The target was a bacterial holo-[acyl-carrier-protein] synthase: MKVGTDIIQIDRIEKLIDRYGDTFKQRYLSKEEIAAAKKVETLAGYWAAKEAIAKAFGCGIGAQLAFHDIMIAKDSRGAPYFTLSDEALKTYTIHSASISISHDGGFAIAVAAIDFEAA

The starting binder was a nanobody: QVQLVESGGGLVQAGGSLRLSCAASGRTFSIQIMGWFRQAPGKEREFVAAIPWSGGSTYYADSVKGRFTISRDNAKNTVYLQMNSLKPEDTAVYYCAASRFFSSTNVIEPYDYWGQGTQVTVSS

Predicted complex (target, then binder):
């Protein structure tokens, strides 16, 4: 099992949105994710979650796994889950995965736990 | 993107058995979980069973535990539901479902692909 984590200041995300608007959101989110993310805390949480997932893959966000290779969704209780682009699914074999997103005190934090092997 | 086709439904006497199949086609590499749901007349669709595509634990509704078994054949992109000791209350349309999302905590909600359903009728 590999674990990735990320923490981000919510007001950093808020300032980027204030300055660049939807151009900033589109840098790291799909249209579906933008429509679902109504609050700045959620927008910051999605950034942290994608960073955490990429860290669990061992590469971080970059040429091997970009922000748009990862899509976050939430169930009816607000618990997050994710999928990957077709290219990433062809490249990586995942047995199981879980993510958690939290925010408090002006920060958003995410944790990703990914098993690449059967237990 | 993913098409699901159920088969194996039919009429069976109480105490009997049926095996349902669900064949997946299209972008099958994107499937992370497959499951079975059922809907009896006048009732809401309910969860029956789920199996992670790459392995891991199977999941069952309490009403079917010990009688139904979900299994998969990845080479054929097919999921099975073995239904034993069938009861009249198992009468329903059975739907196959699949999800492209990774989720370890909710096996009931994240399904975004659905089959057309197959009728199972259990007579007394």
């Amino acid at each position: 099992m590999k674990v990735g984590t990320d923490i981000i200041q919510i007001d950093r995300i808020e300032k980027l949105i204030d300055r660049y608007g939807d151009t900033f959101k589109q840098r790291y989110l799909s249209k579906e994710e933008i429509a679902a993310a109504k609050k700045v805390e959620t927008l910051a949480g999605y950034w942290a979650a994608k960073e955490a997932i990429a860290k669990a893959f061992g590469c971080g966000i970059g040429a091997q796994l970009a922000f748009h290779d990862i899509m976050i969704a939430k169930d009816s209780r607000g618990a997050p889950y994710f999928t990957l682009s077709d290219e990433a699914l062809k490249t990586y074999t995942i047995h199981s995965a879980s993510i958690s997103i939290s925010h408090d005190g002006g920060f958003a934090i995410a944790v990703a736990a990914i098993d690449f092997e059967a237990a | 993107q993913v098409q699901l086709v159920e088969s194996g439904g039919g009429l069976v006497q109480a105490g009997g058995s049926l095996r349902l199949s669900c064949a997946a086609s299209g972008r099958t590499f994107s499937i992370q979980i497959m499951g079975w749901f059922r809907q009896a007349p006048g009732k809401e669709r309910e969860f029956v069973a789920a199996i992670p595509w790459s392995g891991g634990s199977t999941y069952y509704a309490d009403s079917v535990k010990g009688r139904f078994t979900i299994s998969r054949d990845n080479a054929k992109n097919t999921v099975y539901l073995q239904m034993n000791s069938l009861k009249p209350e198992d009468t329903a349309v059975y739907y196959c479902a699949a999800s492209r999302f990774f989720s370890s905590t909710n096996v009931i909600e994240p399904y975004d692909y659905w089959g057309q359903g197959t009728q199972v009728t259990v007579s007394s």

Residues are numbered sequentially along each chain, not by an antibody scheme. The target site comprised strands carrying Asp75, Tyr81 to Leu84 and His95 to Ser98, a helix carrying Asp86, Leu89 and Lys90, and nearby loops. The nanobody's CDR1 met the helix, CDR2 met His95, and CDR3 lay along the strands, where binder Phe102 hydrogen-bonded backbone to backbone with target Phe82. All structures and changes in binding came from prediction, not measurement.

The first mutant, glycine 56 to tyrosine with asparagine 106 to phenylalanine, was predicted to be deleterious. Binder Gly56 had grazed target His95, and Asn106 had hydrogen-bonded to target Asp75. The mutant could not be placed reliably, so its contacts were unknown. Either ring may have been too bulky, and phenylalanine cannot replace that hydrogen bond.

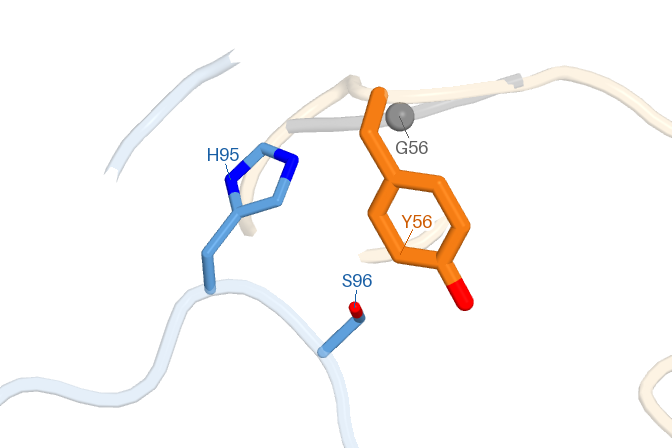
Glycine 56 to tyrosine near target His95 and Ser96, with the old side chain gray, the new one orange and the target blue, as in all close-ups. Each close-up shows one of several predicted models, with close polar atoms joined by dashes; the discussion ignores those that don't recur across predictions.

Isoleucine 108 to glutamate was predicted to be roughly neutral. Neither side chain touched the target consistently, which probably explains why added charge mattered little. The starting design stayed in place.

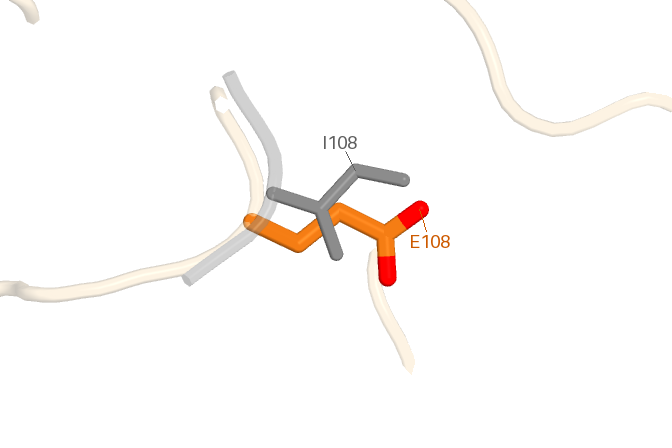
Isoleucine 108 to glutamate, with no target residue close enough to draw.

Together, phenylalanine 29 to lysine and arginine 100 to tyrosine were predicted to be strongly deleterious. Binder Phe29 had rested against target Asp86 and Lys90, and Arg100 against Thr83. No dependable binding arrangement emerged. A lysine might be repelled by target Lys90, but either mutation could have caused the loss.

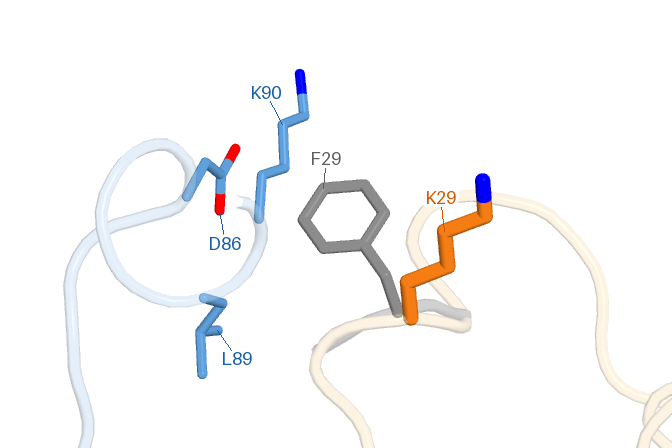
Phenylalanine 29 to lysine, laid onto the earlier pose beside target Asp86, Leu89 and Lys90.

Serine 54 to arginine, paired with isoleucine 108 to glutamate, was predicted to be beneficial. Binder Arg54 kept its backbone hydrogen bond to target His95 but lost the serine's bond to the His95 backbone, and Glu108 still had no steady partner. Since Glu108 alone had been neutral, the arginine probably supplied the gain, though the contacts did not show how. Both mutations entered the best design so far.

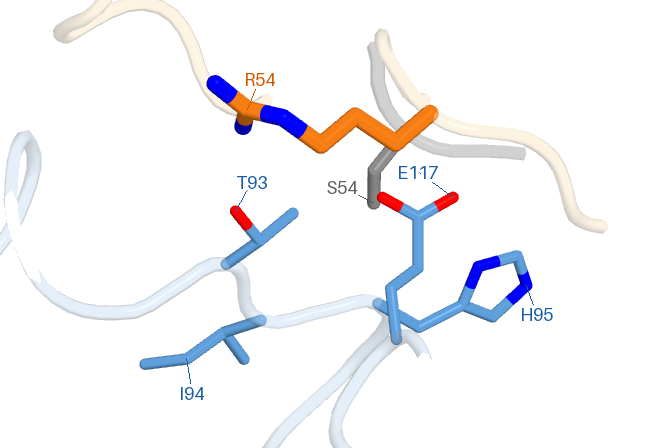
Serine 54 to arginine beside target Thr93, Ile94 and His95.

For phenylalanine 101 to isoleucine, the prediction was strongly deleterious. The binder's ring had lain across target Met71, Tyr81, Phe82 and Thr83, and without it the modelled complex became uncertain. Isoleucine is also hydrophobic, so this patch seemed to need the breadth and flatness of the ring.

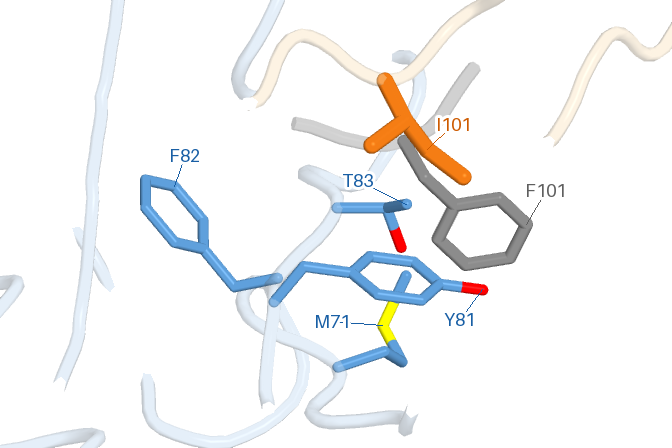
Phenylalanine 101 to isoleucine beside target Met71, Tyr81, Phe82 and Thr83.

Glutamate 109 to isoleucine was predicted to be strongly beneficial. Binder Glu109 had hydrogen-bonded to target Ser76 while sitting near the like charge of Asp75. Ile109 instead packed against target Tyr81, a suitable partner for a nonpolar side chain. Binder Arg100 also gained a salt bridge to target Asp86 and a hydrogen bond to the Leu84 backbone, and Arg54 settled against His95. The gain may therefore have come from reseating the loops, and the mutation was kept.

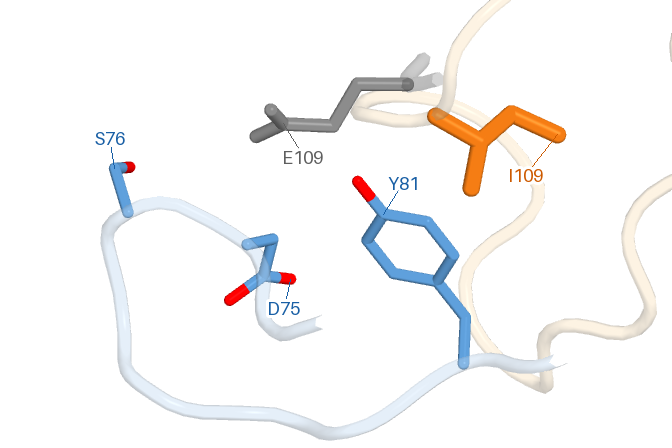
Glutamate 109 to isoleucine near target Asp75, Ser76 and Tyr81.

The reversion of arginine 54 to serine was predicted to be deleterious. The serine still touched target His95 and even recovered its hydrogen bond to that residue's backbone, so the contacts did not explain the loss. This single mutation nonetheless supported the case for Arg54, which stayed.

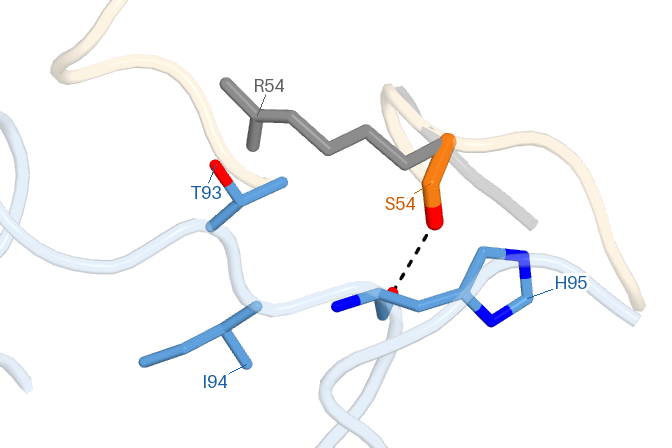
Arginine 54 to serine beside target Thr93, Ile94 and His95.

Glutamine 32 to methionine with phenylalanine 101 to asparagine gave a strongly deleterious prediction. Binder Gln32 had only brushed target Leu89 and Ile94, whereas Phe101 had covered Tyr81 to Thr83. The mutant's position on the target was unresolved. Losing the ring to a small polar group was the likelier cause, although the methionine was not tested alone.

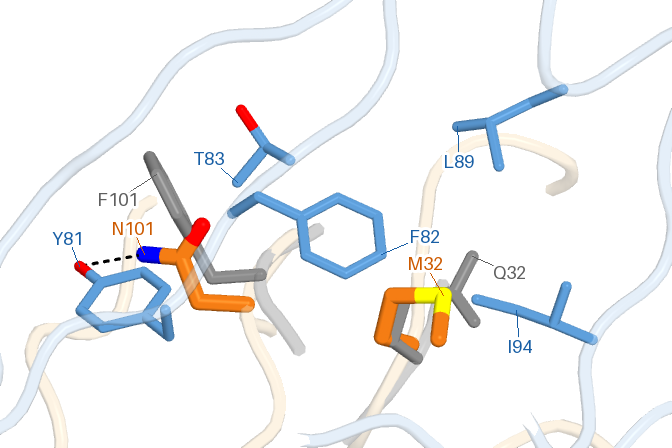
Phenylalanine 101 to asparagine and glutamine 32 to methionine, with target Tyr81 to Thr83, Leu89 and Ile94.

Arginine 54 to lysine plus phenylalanine 101 to leucine was predicted to be strongly deleterious. The old side chains had packed against target His95 and Tyr81 to Thr83, respectively, and the new ones yielded no trustworthy model. Keeping the charge at one position and the hydrophobicity at the other was evidently not enough.

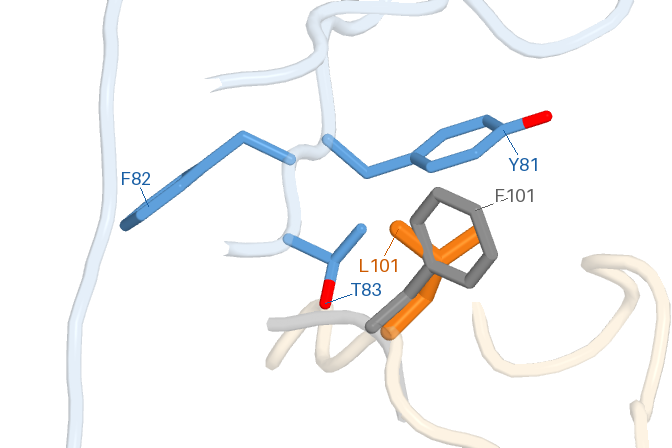
Phenylalanine 101 to leucine, laid onto the earlier pose beside target Tyr81, Phe82 and Thr83.

Combining arginine 54 to glycine with glutamate 108 to aspartate was predicted to be deleterious. Gly54 kept the backbone hydrogen bond to target His95 but lost the packing. In the best design so far, binder Glu108 had taken over Glu109's former place beside target Asp75 and Ser76. The shorter Asp108 stayed near Asp75 and still bonded to Ser76, but no longer to its backbone. Either lost contact could have mattered.

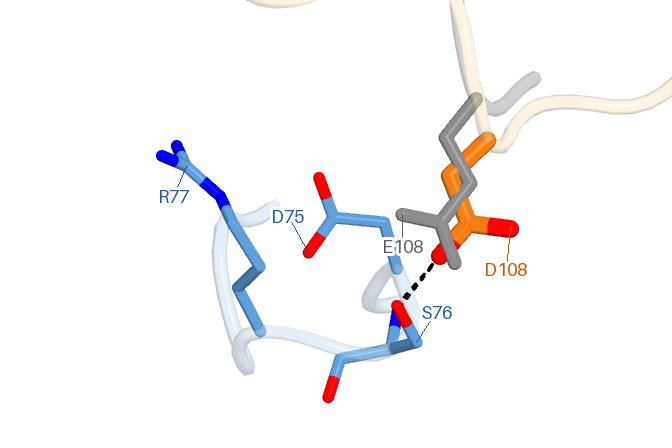
Glutamate 108 to aspartate near target Asp75, Ser76 and Arg77.

The mutant carrying arginine 54 to phenylalanine and arginine 100 to lysine was predicted to be strongly deleterious. Binder Phe54 packed against target Thr93 and His95. Lys100 held on to target Thr83 but lost the Asp86 salt bridge and the bond to the Leu84 backbone. Arginine's longer reach and forked tip may be needed to serve both, though the two mutations were not separated.

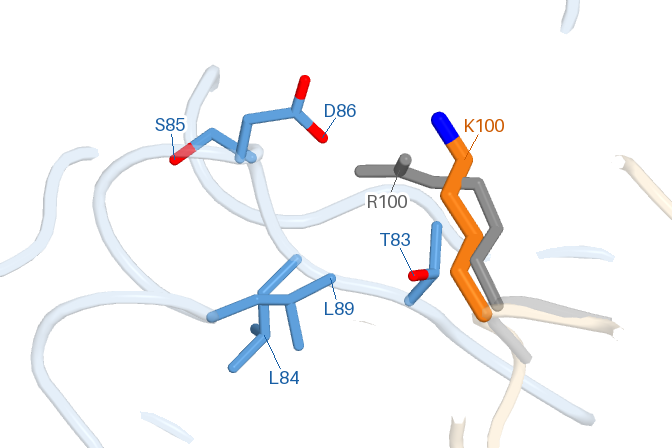
Arginine 100 to lysine beside target Thr83 to Asp86 and Leu89.

Glycine 55 to serine with aspartate 112 to asparagine was predicted to be beneficial. Binder Gly55 had scarcely reached target His95, but Ser55 packed against it and bonded backbone to backbone, while Arg54 gave up its own hydrogen bond there. Arg100 gained a hydrogen bond to target Thr83. Position 112 made no lasting contact either way, but removing its negative charge could still have contributed. Both mutations were carried forward.

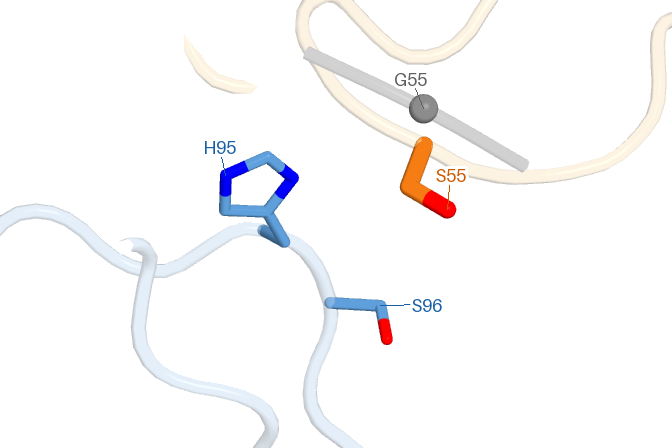
Glycine 55 to serine beside target His95 and Ser96.

Arginine 100 to phenylalanine and phenylalanine 101 to histidine were jointly predicted to be strongly deleterious. Phe100 stayed against target Thr83 but lost the arginine's side-chain bonds, including the Asp86 salt bridge. His101 touched target Tyr81 and Thr83 but not Phe82, suggesting that a smaller, more polar ring covered the patch less well.

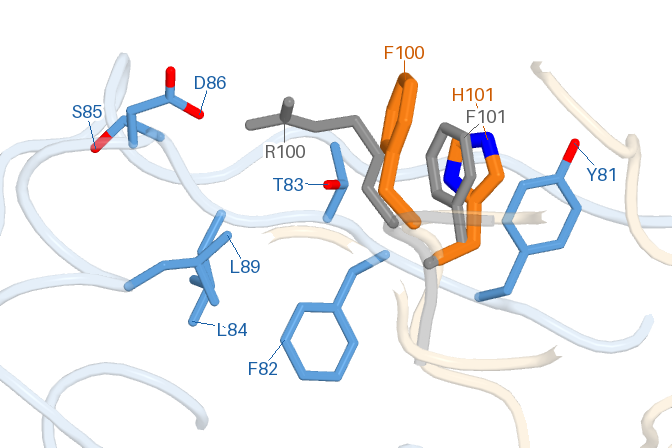
Arginine 100 to phenylalanine and phenylalanine 101 to histidine along target Tyr81 to Asp86.

On its own, proline 110 to serine was predicted to be strongly deleterious. Both residues packed against target Tyr81, so the local contact did not explain the size of the effect. Elsewhere, binder Ser55 lost its packing on target His95, and Glu108 drew away from Asp75. Proline restricts the backbone and may have held CDR3 in shape.

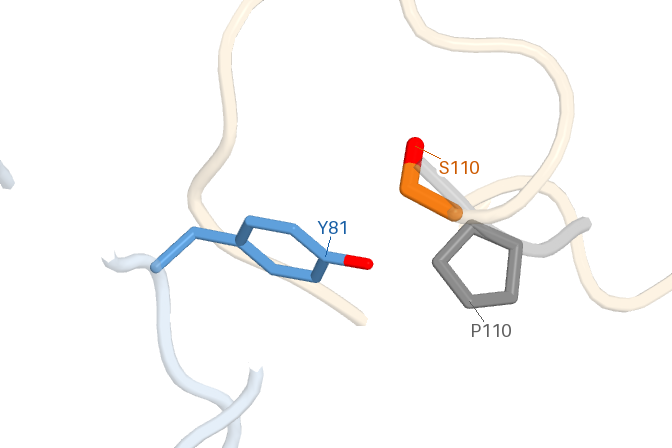
Proline 110 to serine beside target Tyr81.

With arginine 100 to glutamate and serine 103 to arginine, the predicted effect was strongly deleterious. Glu100 kept only the backbone hydrogen bond to target Thr83, and its negative charge was a poor match for Asp86. Binder Arg103, like the serine, hardly touched target Ala97. Packing also loosened at binder Phe29, Arg54 and Glu108. The charge reversal was a plausible but unisolated cause.

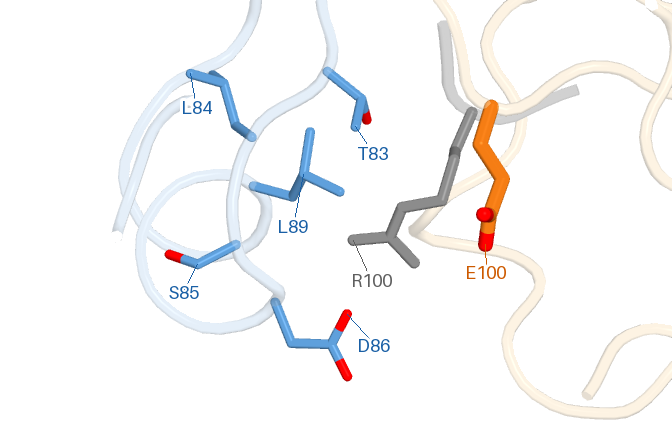
Arginine 100 to glutamate beside target Thr83 to Asp86 and Leu89.

Arginine 27 to glutamate with phenylalanine 101 to leucine was predicted to be strongly deleterious. Binder Arg27's salt bridge to target Asp86 gave way to a pairing of like charges, and Leu101 reached target Tyr81 and Thr83 but missed Phe82. Both changes probably cost something.

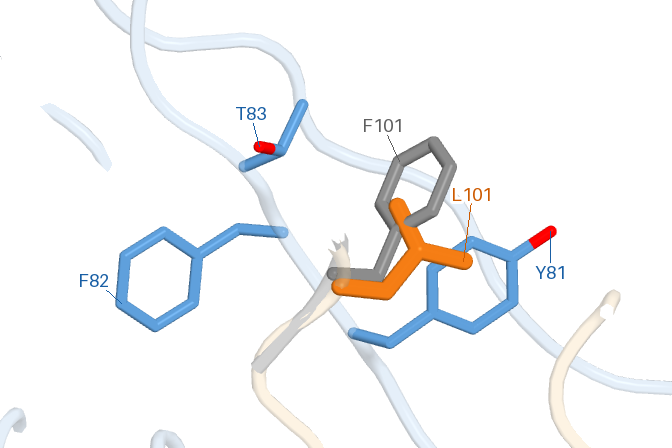
Phenylalanine 101 to leucine beside target Tyr81, Phe82 and Thr83.

The best design overall carried Arg54, Ser55, Glu108, Ile109 and Asn112. It had a confidently modelled interface and was predicted to bind far better than the start: QVQLVESGGGLVQAGGSLRLSCAASGRTFSIQIMGWFRQAPGKEREFVAAIPWRSGSTYYADSVKGRFTISRDNAKNTVYLQMNSLKPEDTAVYYCAASRFFSSTNVEIPYNYWGQGTQVTVSS

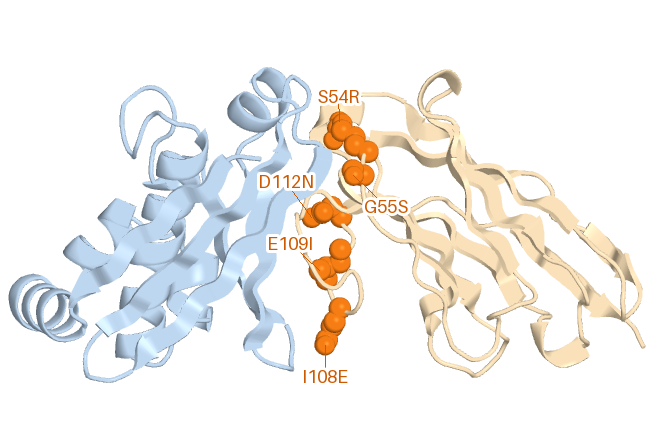
The final complex, with the target pale blue, the binder pale orange and the side chains that differ from the start as orange spheres.

Against this target, the predictions favored a CDR3 laid along the Tyr81 to Leu84 strand, with binder Phe101 covering Tyr81 to Thr83, and Ile109 and Pro110 against Tyr81. Binder Phe102, never mutated, bonded to that strand and packed against target Leu84, Leu89, Ile94 and Ala97. Target Asp86 appeared to suit arginines at binder positions 27 and 100, with Phe29 resting on the same helix, although these three were only changed alongside other mutations. At target His95, the preferred design had Arg54 and a small serine at 55. The predictions argued against replacing the ring at 101 with an aliphatic or polar side chain, exchanging Pro110 for serine, or putting acids opposite Asp86. They also favored isoleucine over glutamate at 109, while tolerating Glu108 near target Asp75, where it could hydrogen-bond to Ser76.